The target was a eukaryotic peptidyl-prolyl cis-trans isomerase, an enzyme that speeds rotation about peptide bonds preceding proline. Its binding site combined hydrophobic and histidine side chains on strands with a short helical stretch and arginine-bearing loops. The binding outcomes and structures described here came from computation, and none was measured.

Target sequence: MTQVRAAHLLIKHTGSRNPVSRRTGEQVTLSPEQARQELESYQHRIIAEGLDEAFPKYATSRSDCGSFSNQGDLGFFGPGQMQRPFEEAAFALQPGEMSGIVSSDSGVHLIYRIA

Starting 65-residue minibinder: EDIVEKLRRLIKSVDDKEVRRKMRRVLRKIKRILRKLKRSGSEEDEAEFERLKNEFMIIYYGYDI

Structure prediction before any mutation:
Amino acid sequence: MTQVRAAHLLIKHTGSRNPVSRRTGEQVTLSPEQARQELESYQHRIIAEGLDEAFPKYATSRSDCGSFSNQGDLGFFGPGQMQRPFEEAAFALQPGEMSGIVSSDSGVHLIYRIA
Amino acid sequence: EDIVEKLRRLIKSVDDKEVRRKMRRVLRKIKRILRKLKRSGSEEDEAEFERLKNEFMIIYYGYDI
């Protein structure tokens, strides 16, 4: 079965399935639109600074997913294991590529394919 | 801290009964392979341990990020 290894930077918002940041332990307060806007600013910073160095830095400092403590790295996963919008975006990338902004029930993501 | 205790805490944080059941199933396999590794582990056993950890975490991330 084909697998990919990907990392992500997640910003949660008030519409998220679990609106508590795994990084801070606090309930999130951003609206969906505010979360998207903030993630766009990170997207621009990551592109400007260089994906390989900036993505793990910002995933560590900002992501609301528990993977923040591992530079956003989720490990290997195959079809059917992640939410569909996330899976589709991750499988569409080549190693070393970053997605645009992806929305799922968890929040808004930037996805970086490691392998 | 003990890897088994860390994984038990993650299970407790999940409020979906079916997801918890899946996670517990994988944790049982992790406990079994850890016993093998402590006694006389092989490269095959170490690889299986890593695979099981990945399987556990993917169930968790697929449910509750």

The binder engaged the site through its third helix and the terminal loop residue, Ile65. Mutations were made in the binder, and each variant was compared with the baseline, the best design up to that point.

The first variant changed lysine 53 to histidine and glycine 62 to alanine. Both lay in helix 3, where Lys53 had no lasting target contact and Gly62 only grazed target Arg17, Gln81, Met82 and Gln83. Predicted binding was stronger, and both mutations were kept. His53 made no stable contact, whereas Ala62 rested against Met82 and hydrogen-bonded to Arg17 through its backbone. Binder Ile65 gained a backbone hydrogen bond to target Ser106, while binder Asp64 lost its bond to target Asn18. Alanine may have filled a small gap and steadied the helix, although its effect was not isolated.

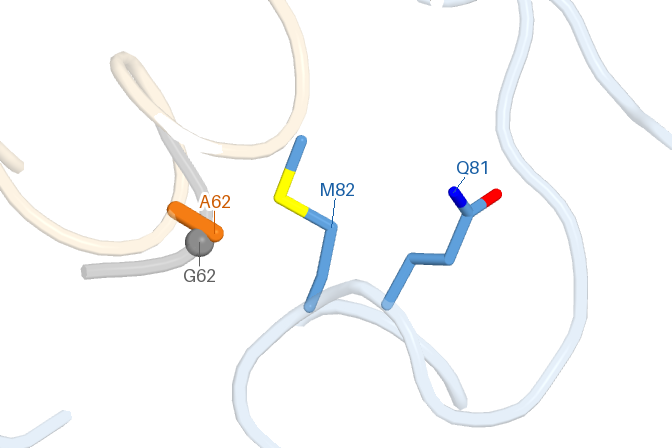
Glycine 62 to alanine near target Gln81 and Met82, with the old residue gray, the new one orange and target residues blue. Dashes in these pictures mark polar contacts in a single prediction; the description keeps to bonds found in a majority of the models.

Next, alanine 62 was changed to arginine, replacing the methyl group beside target Met82. Computed binding went down, and no reliable pose emerged. The long, charged side chain probably did not fit this close approach.

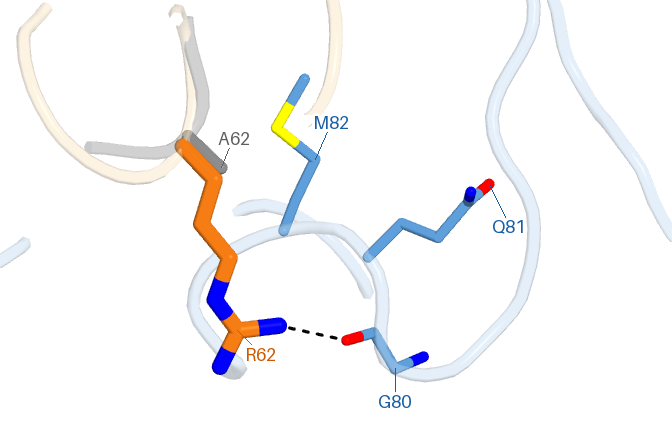
Alanine 62 to arginine near target Gly80, Gln81 and Met82.

Asparagine 54 to serine was paired with isoleucine 58 to tyrosine, both in helix 3. Asn54 had hydrogen-bonded to the backbone of target Phe76, and Ile58 had lain against Leu74, Phe76, Phe77, Gln81 and Met82. The result was a predicted loss with uncertain placement of the binder. Serine may have been too short for the bond, or tyrosine too bulky for the patch.

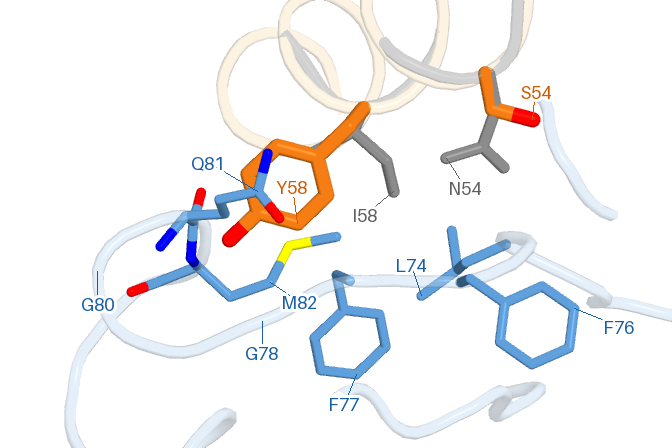
Asparagine 54 to serine and isoleucine 58 to tyrosine, overlaid on the earlier pose near target Phe76, Phe77 and Gln81.

Another variant combined asparagine 54 to threonine with tyrosine 60 to tryptophan. Asn54 had bonded to the target Phe76 backbone, while Tyr60 only brushed target Arg22. Predicted binding was greatly reduced, with no dependable pose. Losing the amide's reach or adding a larger ring could each have been responsible.

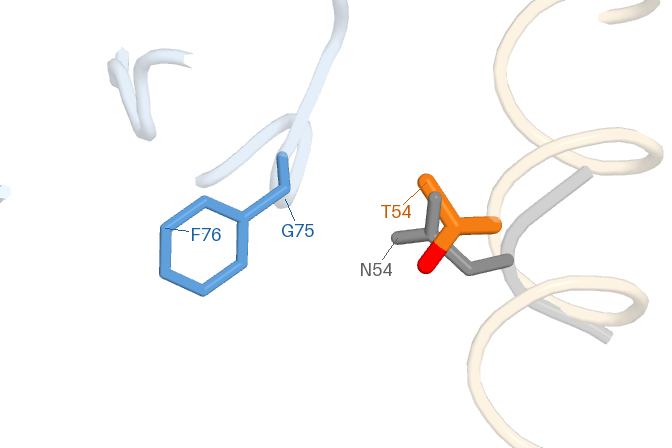
Asparagine 54 to threonine near target Gly75 and Phe76.

Isoleucine 58 to tryptophan was tested with isoleucine 65 to tyrosine. Ile58 had covered the patch around target Phe77, and Ile65 had contacted target His8 and Ser106. Computed binding fell sharply, and the complex could not be modelled with confidence. One or both aromatic rings likely crowded the site.

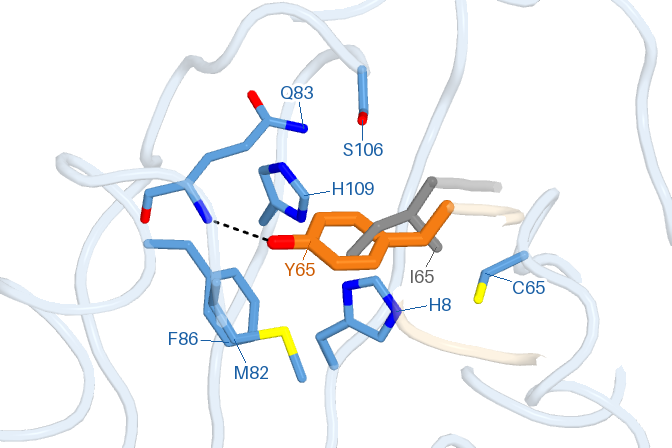
Isoleucine 65 to tyrosine near target His8, Met82, Ser106 and His109.

Serine 13 to asparagine, in helix 1, accompanied isoleucine 58 to tyrosine. Ser13 had scarcely reached target Arg22, whereas Ile58 sat on the Phe77 patch. A large predicted loss followed, again without a reliable pose. Every variant with an aromatic residue at 58 had fared poorly, suggesting limited room, though each carried a second mutation.

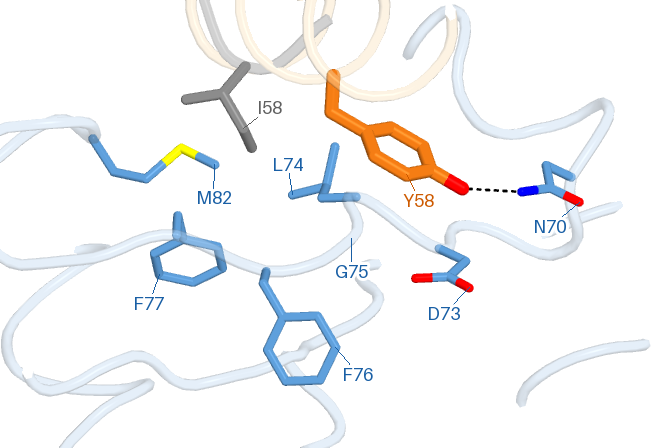
Isoleucine 58 to tyrosine near target Leu74, Phe76, Phe77 and Met82.

Aspartate 64 to serine was combined with isoleucine 65 to leucine. Asp64 had formed a salt bridge with target Arg22, and Ile65 had touched His8 and Ser106. Predicted binding was essentially unchanged, so the baseline stood. Ser64 stayed against Arg22 with a backbone hydrogen bond, and Leu65 shifted to target Cys65. The new contacts may have offset those lost.

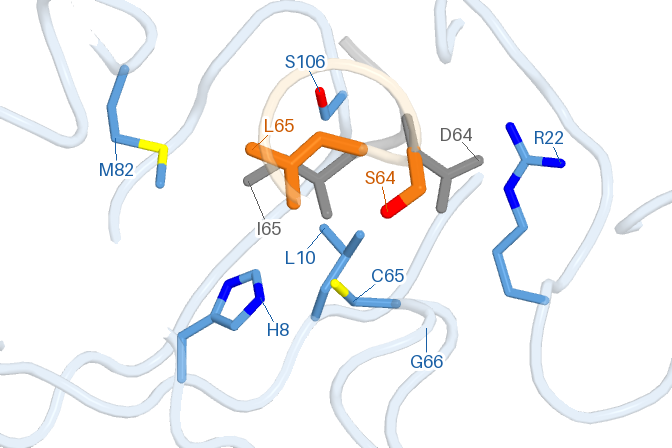
Aspartate 64 to serine and isoleucine 65 to leucine near target His8, Arg22, Cys65 and Ser106.

Changing alanine 62 to serine added a hydroxyl where the binder met target Met82. Computed binding stayed about level, and alanine was retained. Ser62 kept the backbone bond to target Arg17 but lost the Met82 contact, and binder Ile65 no longer packed against target Ser106. Small size seemed to matter more at 62 than hydrophobicity.

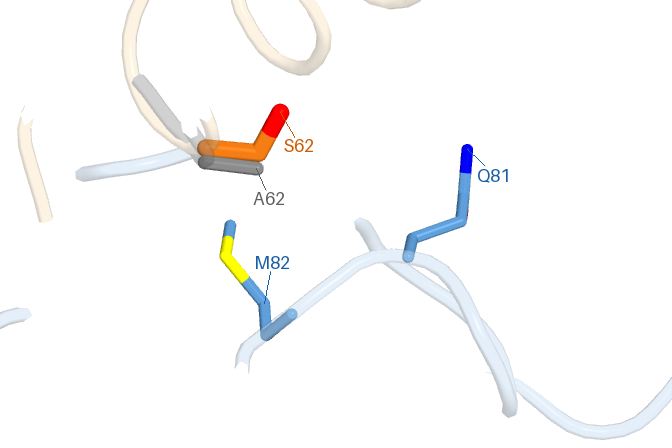
Alanine 62 to serine near target Gln81 and Met82.

Glutamate 43 to arginine was introduced with isoleucine 58 to valine. Glu43, in helix 3, had no persistent target contact, while Ile58 spanned target Leu74, Phe76, Phe77, Gln81 and Met82. Predicted binding was improved, and the pair entered the baseline. Arg43 also stayed clear of the target, and Val58 touched only Phe77 and Gln81. The smaller side chain may have let the helix settle better, but the charge reversal could also have contributed.

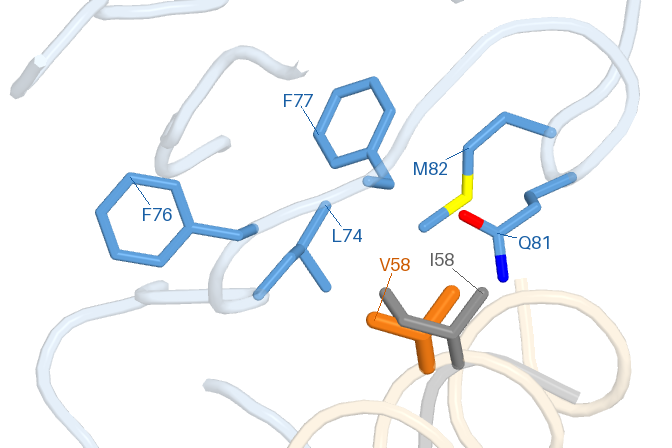
Isoleucine 58 to valine near target Leu74, Phe76, Phe77, Gln81 and Met82.

Tyrosine 61 to serine was paired with aspartate 64 to glutamate. Tyr61 had lain across target Gly66, Ser67 and Leu74, and Asp64 had bonded to Arg22 and the Gly66 backbone. Predicted binding was much weaker, leaving no trustworthy pose. Because glutamate preserved the charge, removal of the ring was the likelier cause, though this was not tested separately.

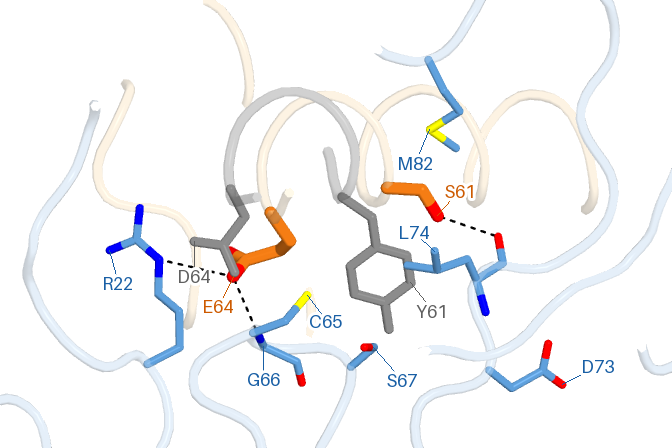
Tyrosine 61 to serine and aspartate 64 to glutamate near target Arg22, Gly66, Ser67 and Leu74.

Isoleucine 65 to methionine was made alone. In this baseline, Ile65 contacted target His8, Leu74, Met82, Ser106 and His109, with backbone hydrogen bonds to Arg17 and Ser106. Computed binding went up substantially, and methionine was carried forward. Met65 kept His8, Leu74 and Ser106, including the Ser106 bond, and binder Asp64 gained a backbone bond to target Asn18. The narrower contacts did not themselves explain the gain; a flexible, unbranched chain may simply have fitted more easily.

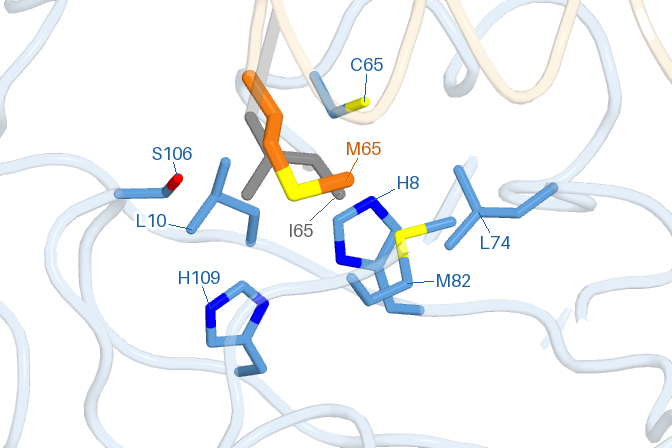
Isoleucine 65 to methionine near target His8, Leu74, Met82, Ser106 and His109.

Methionine 65 to histidine then replaced the chain lying against target His8, Leu74 and Ser106. This produced a large predicted loss. His65 hydrogen-bonded to His8 and touched Cys65 and Ser106, and binder Asp64 bonded to the target Gly66 backbone, but the Leu74 contact and the backbone bond to Ser106 disappeared. A rigid, polar ring apparently suited this partly hydrophobic pocket poorly.

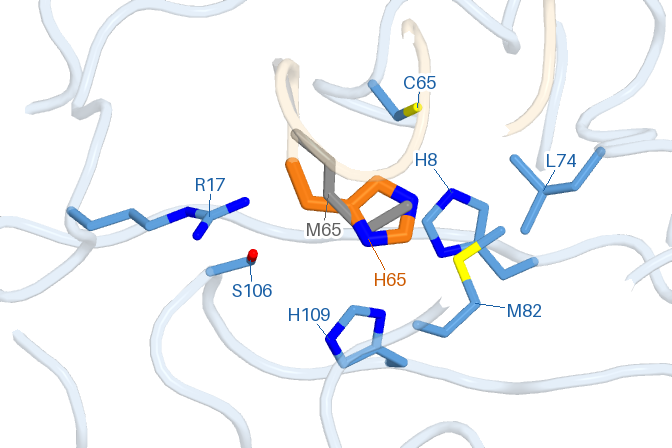
Methionine 65 to histidine near target His8, Cys65, Leu74 and Ser106.

Tyrosine 63 to isoleucine was tested with aspartate 64 to serine. The Tyr63 backbone had bonded to target Arg17 and Asn18, and Asp64 had engaged Asn18 and Arg22. Predicted binding hardly moved, and neither mutation was adopted. Ile63 kept the Asn18 bond, while Ser64 made backbone bonds to target Lys12 and Arg22. Reliance on main-chain atoms probably made these positions tolerant.

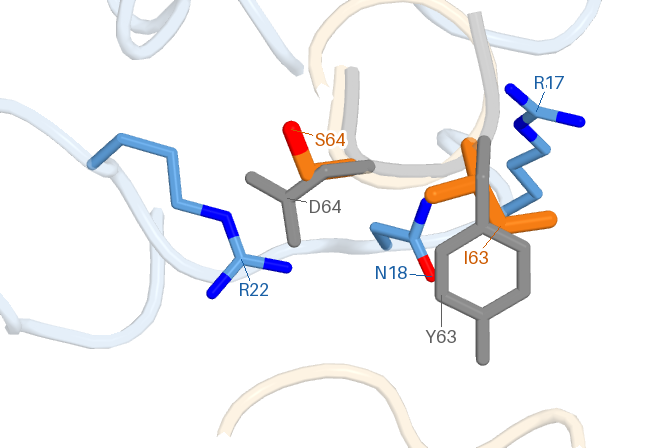
Tyrosine 63 to isoleucine and aspartate 64 to serine near target Arg17, Asn18 and Arg22.

Valine 58 to leucine enlarged the side chain facing target Phe77 and Gln81. Computed binding went down. Leu58 touched the same residues, and binder Met65 additionally reached target Met82, so lost contacts were not the explanation. The result was consistent with tight space at 58.

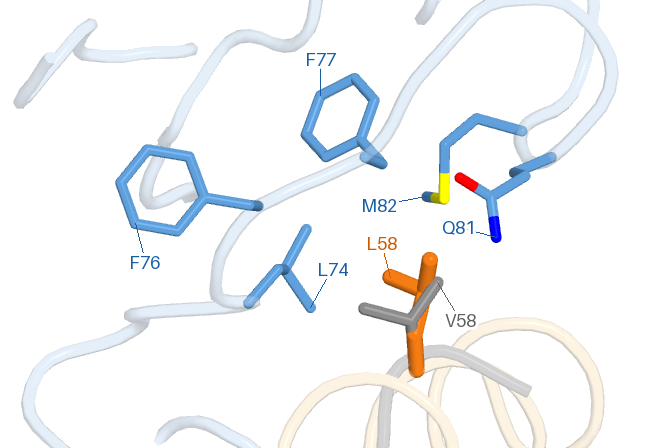
Valine 58 to leucine near target Phe77 and Gln81.

Valine 58 to isoleucine was combined with tyrosine 63 to phenylalanine. Val58 had met target Phe77 and Gln81, and Tyr63 had made backbone bonds to Arg17 and Asn18. Predicted binding was weaker. Phe63 preserved both bonds, and Ile58 regained target Leu74, Phe76 and Met82. Extra bulk at 58 was the more plausible cause, despite its broader contact, although the mutations were not separated.

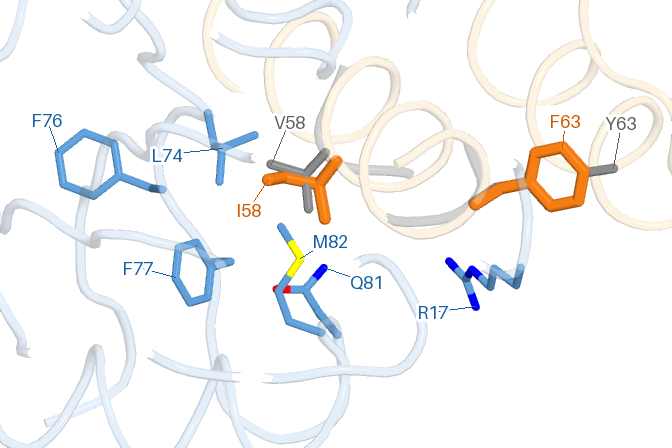
Valine 58 to isoleucine and tyrosine 63 to phenylalanine near target Arg17, Phe76, Phe77 and Gln81.

Tyrosine 61 to phenylalanine removed the hydroxyl from the ring covering target Gly66, Ser67 and Leu74. Predicted binding was about the same, and tyrosine remained. Phe61 made the same contacts, suggesting that the ring mattered and the hydroxyl added little.

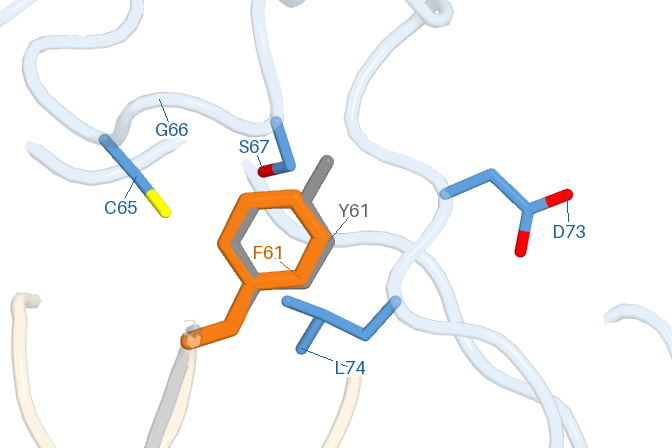
Tyrosine 61 to phenylalanine near target Gly66, Ser67 and Leu74.

The best design carried Arg43, His53, Val58, Ala62 and Met65. Its modelled interface was confident, and its predicted binding was much stronger than that of the starting design.

Final sequence: EDIVEKLRRLIKSVDDKEVRRKMRRVLRKIKRILRKLKRSGSREDEAEFERLHNEFMVIYYAYDM

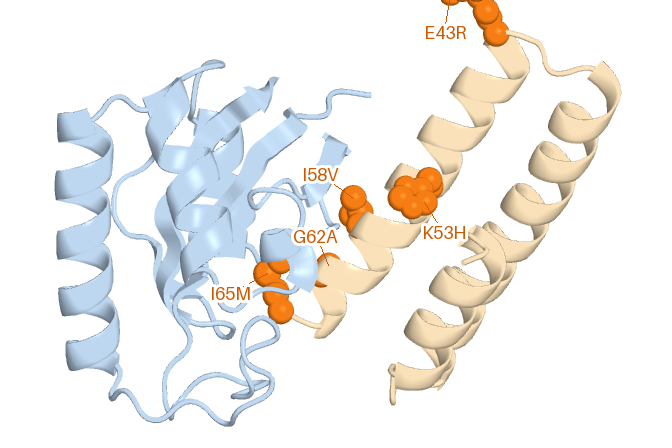
The final complex, with the target pale blue, the binder pale orange and side chains that differ from the start as orange spheres.

Overall, the predictions favored close fit over the most extensive contact. The clearest preference was for flexible, hydrophobic methionine at binder position 65, against target His8, Leu74 and Ser106. They also favored compact valine at 58 against Phe77 and Gln81, an aromatic ring at 61 over Gly66, Ser67 and Leu74, and a small residue at 62. Asn54, bonded to the target Phe76 backbone, appeared worth keeping, although it was only replaced alongside other mutations. Positions 63 and 64 held the target's Arg17 to Arg22 region largely through backbone hydrogen bonds and tolerated some substitution, including loss of the salt bridge. The choices to avoid, on these predictions, were side chains larger than valine at 58, arginine at 62, rings at 65 and probably loss of the ring at 61.